The surface this nanobody covered was a helical face of FliJ, a flagellar protein from Pseudomonadota, with aromatic and leucine side chains in the middle and polar or charged ones on either side. All structures and binding effects described here were computed, not measured.

Target sequence: MSRSRKLNPVIDMARKATENELIKLGESNALLQQEQTQLDDLIGYRQEYLNRFRQDDPTLMSAKKALDLRGFLAQLDQAIHAQQVQVTQSQARVQSQQKNWLQAKNKEQAIDTLMARYKNDEMQQQQRHEQRENDEHTNAMWLRQHKDQ

Starting nanobody: QVQLVESGGGLVQAGGSLRLSCAASRRIFLNYNMAWFRQAPGKEREFVAKITAKDGSTTYGDSVKGRFTISRDNAEYLVYLQMDSLKPEDTAVYYCAAIPSPLASTGDDHFAYWGQGTQVTVSS

This is the structural model for those sequences.
Amino acid sequence: MSRSRKLNPVIDMARKATENELIKLGESNALLQQEQTQLDDLIGYRQEYLNRFRQDDPTLMSAKKALDLRGFLAQLDQAIHAQQVQVTQSQARVQSQQKNWLQAKNKEQAIDTLMARYKNDEMQQQQRHEQRENDEHTNAMWLRQHKDQ
Amino acid sequence: QVQLVESGGGLVQAGGSLRLSCAASRRIFLNYNMAWFRQAPGKEREFVAKITAKDGSTTYGDSVKGRFTISRDNAEYLVYLQMDSLKPEDTAVYYCAAIPSPLASTGDDHFAYWGQGTQVTVSS
Repeated sequence: MSRSRKLNPVIDMARKATENELIKLGESNALLQQEQTQLDDLIGYRQEYLNRFRQDDPTLMSAKKALDLRGFLAQLDQAIHAQQVQVTQSQARVQSQQKNWLQAKNKEQAIDTLMARYKNDEMQQQQRHEQRENDEHTNAMWLRQHKDQ
Repeated sequence: QVQLVESGGGLVQAGGSLRLSCAASRRIFLNYNMAWFRQAPGKEREFVAKITAKDGSTTYGDSVKGRFTISRDNAEYLVYLQMDSLKPEDTAVYYCAAIPSPLASTGDDHFAYWGQGTQVTVSS
């Protein structure tokens, strides 16, 4: 078995590892997008909620309504801060998975490069062998034609 | 932009049953707690039931507890309100509403999205 053929299972394993890391990266990106959308929704809702009260006459707001407004905004702000933490954590997971994928891809490319070099060396060695066989064949035909006899 | 669509309202005799449905977009269904409110003529809007997105926990208004059941169909992005043992006092326009899932509230002014409502009439 040639040196290049001995690398077939190695390159197969490296390509599968790269594919697996790409799948994981895709999953982490999807989660990040979902969590970013949730954050954007909360922020947008906060703005819409406050806009409702800008349309009301603030001098007509009861003490009870004012306390309810403040309590709900505090809850909403806490939810926004918690969601920002989730987004930050998901961003870090995507970055970590990007590094994992790059490492797998770099290993795959190194093996591809080695395999290509072995195939080139084997091709040149085969060409030299075929040339010597052609030369020996020609010499043998010449010798048969020129026997003494 | 229509976010929530109610259906299933109608006329029913006292003691009967009716099931309301609320269709929501995938984004709203997955990230918002869903609720039903109702408003009878001349009355303030009343909380009926809420179901959370996270674990399906339910909360009911005192006037409907034991008779109404809120549930979710995760495959179809539907929220149901099963109304049993209906009384003429249940006659109202029923609204589906949504609040972002981390928030805990039954106050109608805290809900972000509302449907257009469906009429339920319970006759004697």

Numbering runs sequentially along each chain, without an antibody scheme. Initially, the binder's CDR3 laid I99, P100, P102, L103 and H110 across a patch that included target L42, Y45, Y49, F72 and L76, while R27 in CDR1 formed a salt bridge with target D41. Every mutation below was in the binder, and each candidate was compared with the parent, meaning the best design up to that point.

In the presence of S101D and L103E, both in CDR3, predicted binding appeared greatly diminished. No reliable pose emerged. S101 had only grazed target Q38, but L103 had nestled against target Y45, F72, Q75 and L76. Burying a carboxylate among those mostly nonpolar neighbours would be costly, although the two mutations were not separated.

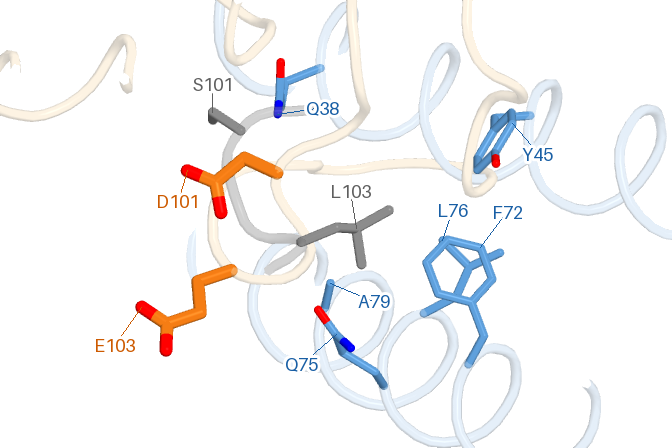
L103E and S101D, overlaid on the parent's pose near target Y45, F72, L76 and Q38, with old side chains gray, new ones orange and target residues blue. The close-ups each come from a single predicted structure, whose polar contacts are dashed; the text goes by what most predictions agree on, which may be fewer bonds.

Taken together, Y32R in CDR1 and P100Q and D109Y in CDR3 appeared to disfavor binding in the model. Position 32 still only brushed target D41. Q100 kept the proline's contact with target L42 but lost Y45, and Y109 traded a salt bridge with target K65 for packing against Y49 and a hydrogen bond to D68. The binder's R27 salt bridge also vanished, so the losses probably outweighed the gains.

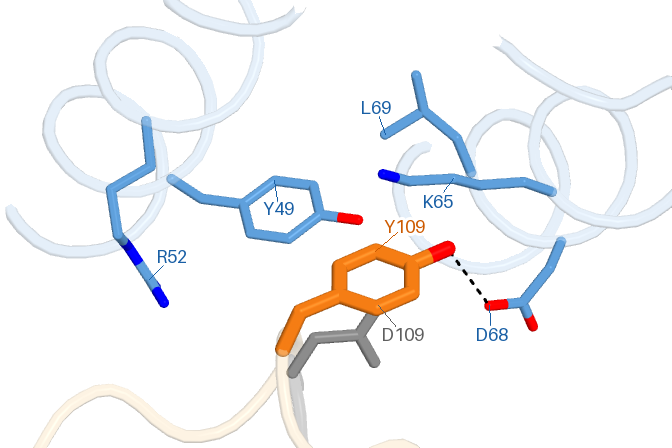
D109Y beside target Y49, R52, K65 and D68.

Once R27K, L103A and F111R were introduced, binding was expected to decrease sharply relative to the parent. The complex could not be modelled with confidence. Lysine could in principle have kept the salt bridge to target D41, and F111 had bonded to target R52 through its backbone. Alanine, however, was probably too small to fill the leucine's space, making it the likeliest culprit.

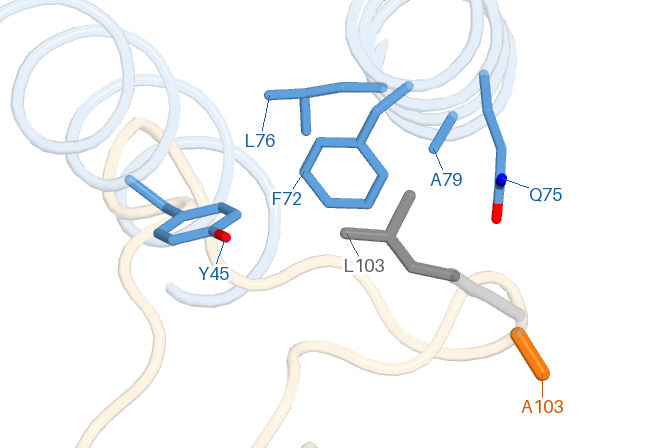
L103A, overlaid on the parent's pose among target Y45, F72, Q75 and L76.

With N31L in CDR1 and G107N in CDR3 in place, predicted binding rose. N31 had scarcely reached target Q34 and Q38, whereas leucine settled against both and T37, a reminder that polar side chains also offer carbon to lean on. N107 added a hydrogen bond to target D68 where glycine had made no lasting contact. The binder's Y32 also closed onto target D41, and P102 shifted from target A79 toward Q38. Either mutation could have contributed, and both were carried into the new parent.

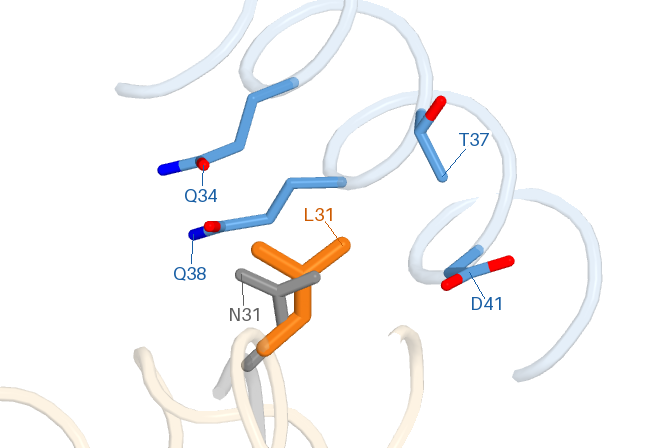
N31L alongside target Q34, T37, Q38 and D41.

For S101A with D109E, the computed call was no real difference. Alanine skimmed target Q38 as serine had. Glutamate kept both the backbone hydrogen bond to target R52 and the awkward proximity to negatively charged D68, so the chemistry hardly changed. The parent stayed.

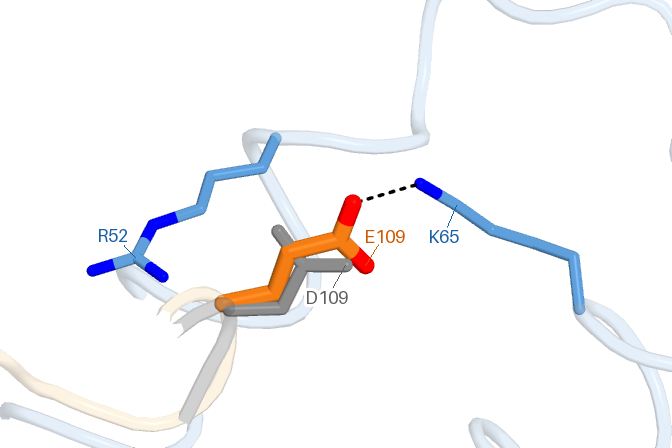
D109E near target R52 and K65.

In the presence of S105G and D109E, predicted binding appeared essentially unaffected. Position 105 in CDR3 had no persistent target contact either way, and E109 again behaved like aspartate. Elsewhere, the binder's Y32 gained a hydrogen bond to target D41 while I99 lost its contact with target F72, changes that may have offset each other.

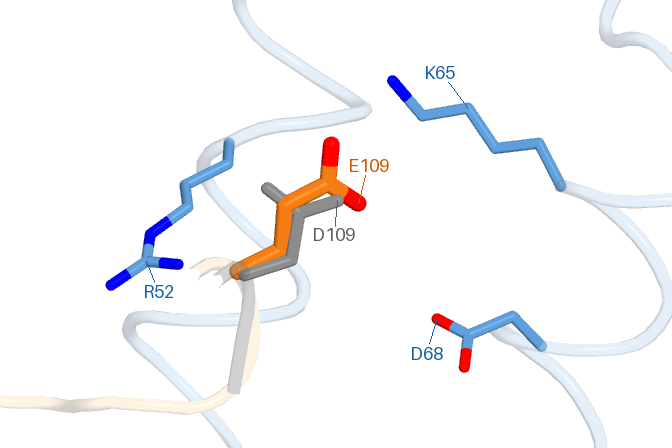
D109E with target R52, K65 and D68.

As a pair, I99M and L103H appeared to disfavor binding strongly in the prediction. No trustworthy pose was found. Both original side chains had rested on target F72. Methionine remained nonpolar, but histidine put a flat, polar ring where leucine had fitted, which plausibly did more harm.

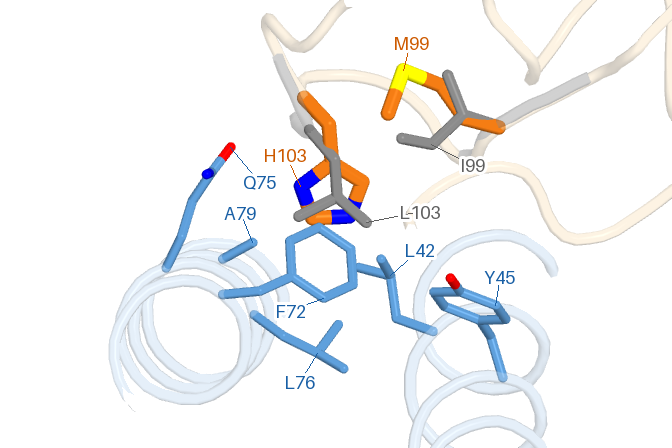
L103H and I99M, overlaid on the parent's pose near target L42, Y45, F72 and L76.

Once A53S was combined with D109E, binding was expected to stay about level with the parent. Position 53 in CDR2 made no stable contact before or after. E109 formed a salt bridge with target K65 this time, but it remained close to D68, and the extra pairing brought no clear benefit.

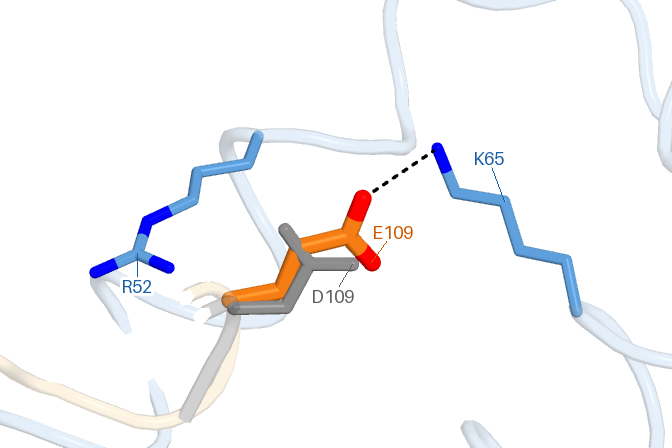
D109E next to target R52 and K65.

With M34V in CDR1 and S101A and A104S in CDR3 in place, predicted binding rose. The mutated residues' own contacts did not explain it: V34 stayed off the target, A101 still grazed target Q38, and S104 kept the backbone hydrogen bond to target Q75. The gains lay nearby, with new hydrogen bonds from the binder's L31 backbone to target Q38 and from Y32 to target D41. A subtle repositioning of the loops may have been responsible. All three mutations passed into the new parent.

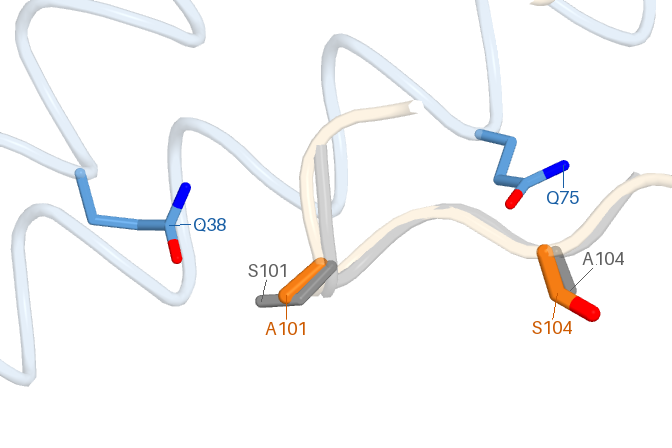
A104S and S101A with target Q75 and Q38.

For L103N, S104Y and D109E, the computed call was far worse. Leucine had fitted closely against target L42, Y45, F72, Q75 and L76, while asparagine made only glancing contacts and lost Y45 altogether. Y104 and E109 retained their predecessors' bonds, though E109 sat near target D68, and the binder's Y32 let go of target D41. Losing the nonpolar fit at 103 seemed the main cause.

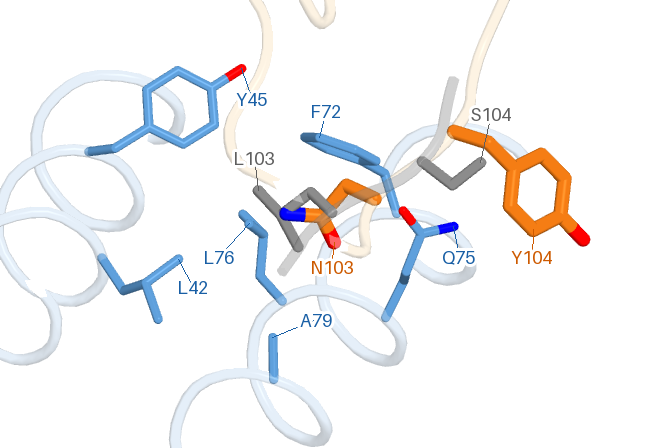
L103N and S104Y near target L42, Y45, F72, Q75 and L76.

In the presence of S104A, D109E and H110E, predicted binding appeared severely diminished. The model found no convincing pose. Alanine at 104 and glutamate at 109 had both been tolerated earlier, which pointed toward H110E. Histidine had lain against target Y49 and F72 and hydrogen-bonded to D68, so glutamate would have removed the ring and set a negative charge beside another.

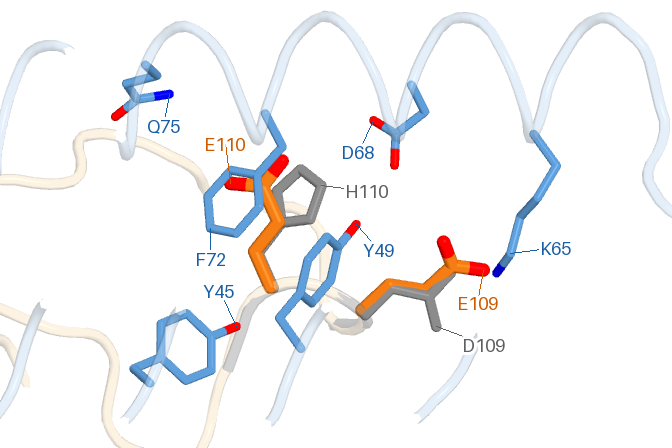
H110E and D109E, overlaid on the parent's pose near target Y49, K65, D68 and F72.

Taken as a set, L31H, A101F and H110I appeared to disfavor binding heavily in the model. I110 retained the backbone bond to target Y45 and the contact with F72, but lost Y49 and the D68 hydrogen bond, which its side chain could not form. H31 gave up target Q38 while reaching Q34, and F101 added little despite its bulk. The damage may have been shared between both loops.

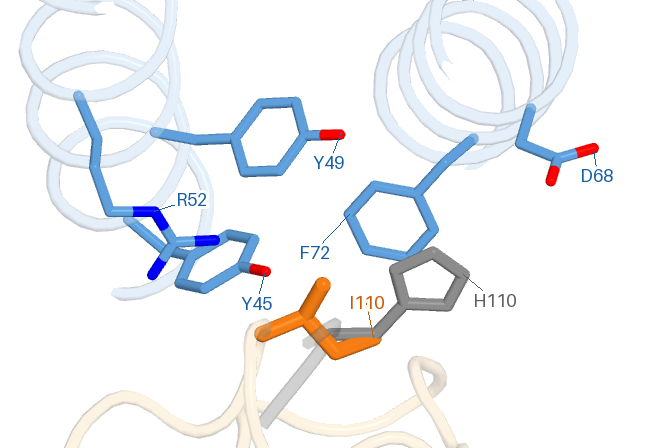
H110I among target Y45, Y49, D68 and F72.

Once P100E, P102K and D109G were introduced, binding was expected to decrease relative to the parent. E100 gained a hydrogen bond to target Q38 but lost Y45. K102 left target Q38 and L42 for A79, Q83 and Q86, and G109 gave up the salt bridge to target K65. CDR1 contacts thinned too. Replacing both prolines may have loosened a loop that their rings had held in shape.

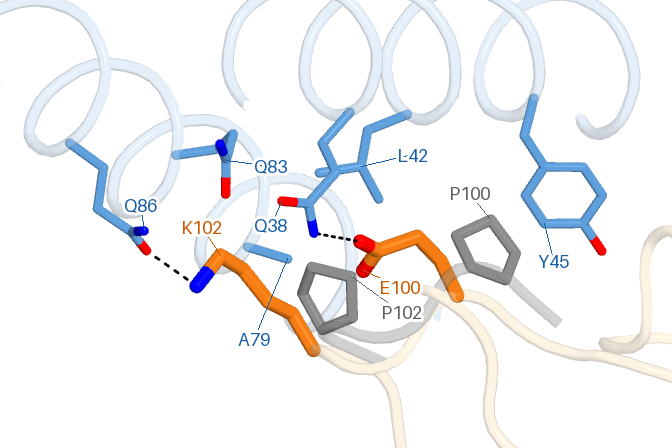
P102K and P100E with target Q38, L42, Y45, A79, Q83 and Q86.

With P100A, P102Q and H110S in place, predicted binding fell steeply. A100 lost target Y45 and hardly reached L42, while Q102 moved toward target A79 and Q83. Like isoleucine before it, S110 kept target Y45 and F72 but lost Y49 and D68. Smaller side chains at 100 and 110 probably left the central patch poorly covered.

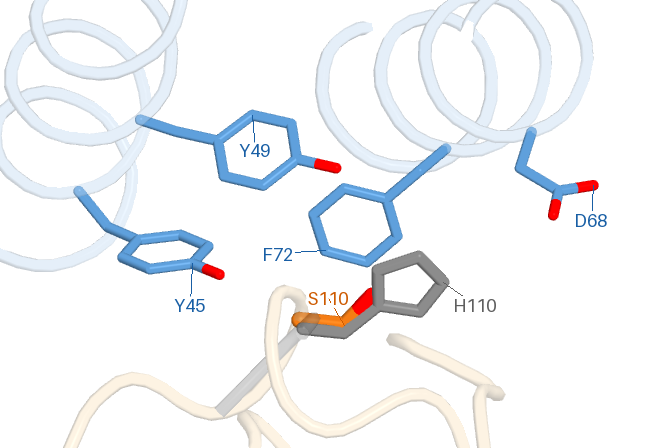
H110S beside target Y45, Y49, D68 and F72.

For L31Y with P102Y, the computed call was worse. Y31 hydrogen-bonded to target Q34 and E35 but lost T37 and the backbone bond to Q38, while Y102 left target Q38 and L42 for A79 and A82. Other polar contacts appeared at the edge, yet the binder's I99 lost target F72 and P100 lost target Y45. The larger rings seemed to buy peripheral bonds at the expense of central packing.

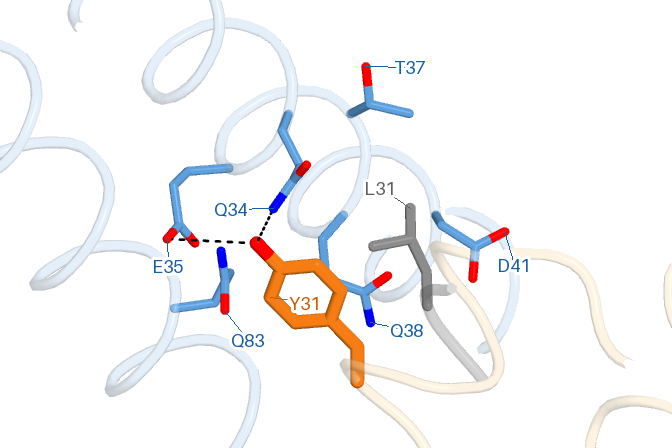
L31Y near target Q34, E35, T37 and Q38.

The best design overall carried N31L, M34V, S101A, A104S and G107N. It was predicted to bind far better than the start, with moderate confidence in the interface, although the N107 bond to target D68 was not among its final contacts.

Final nanobody: QVQLVESGGGLVQAGGSLRLSCAASRRIFLLYNVAWFRQAPGKEREFVAKITAKDGSTTYGDSVKGRFTISRDNAEYLVYLQMDSLKPEDTAVYYCAAIPAPLSSTNDDHFAYWGQGTQVTVSS

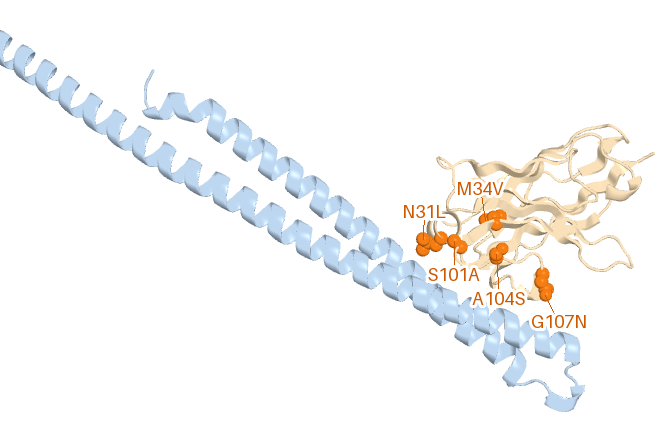
The final complex, with the target pale blue, the binder pale orange and side chains that differ from the start as orange spheres.

The predictions favored a binder that filled the target's L42, Y45, F72 and L76 patch with leucine at 103, supported by I99 and prolines at 100 and 102. At 110 they favored histidine, whose ring met target Y49 and F72 while bonding to D68. In CDR1, the preferred arrangement had leucine at 31 against target T37 and Q38, with R27 and Y32 engaging target D41. Position 109 accepted either acidic residue, and small side chains suited 101 and 104. With the caveat that mutations always came in groups, the changes to avoid were small, polar or charged replacements at 103, loss of the histidine or prolines, and extra hydrogen bonds gained by sacrificing the nonpolar centre.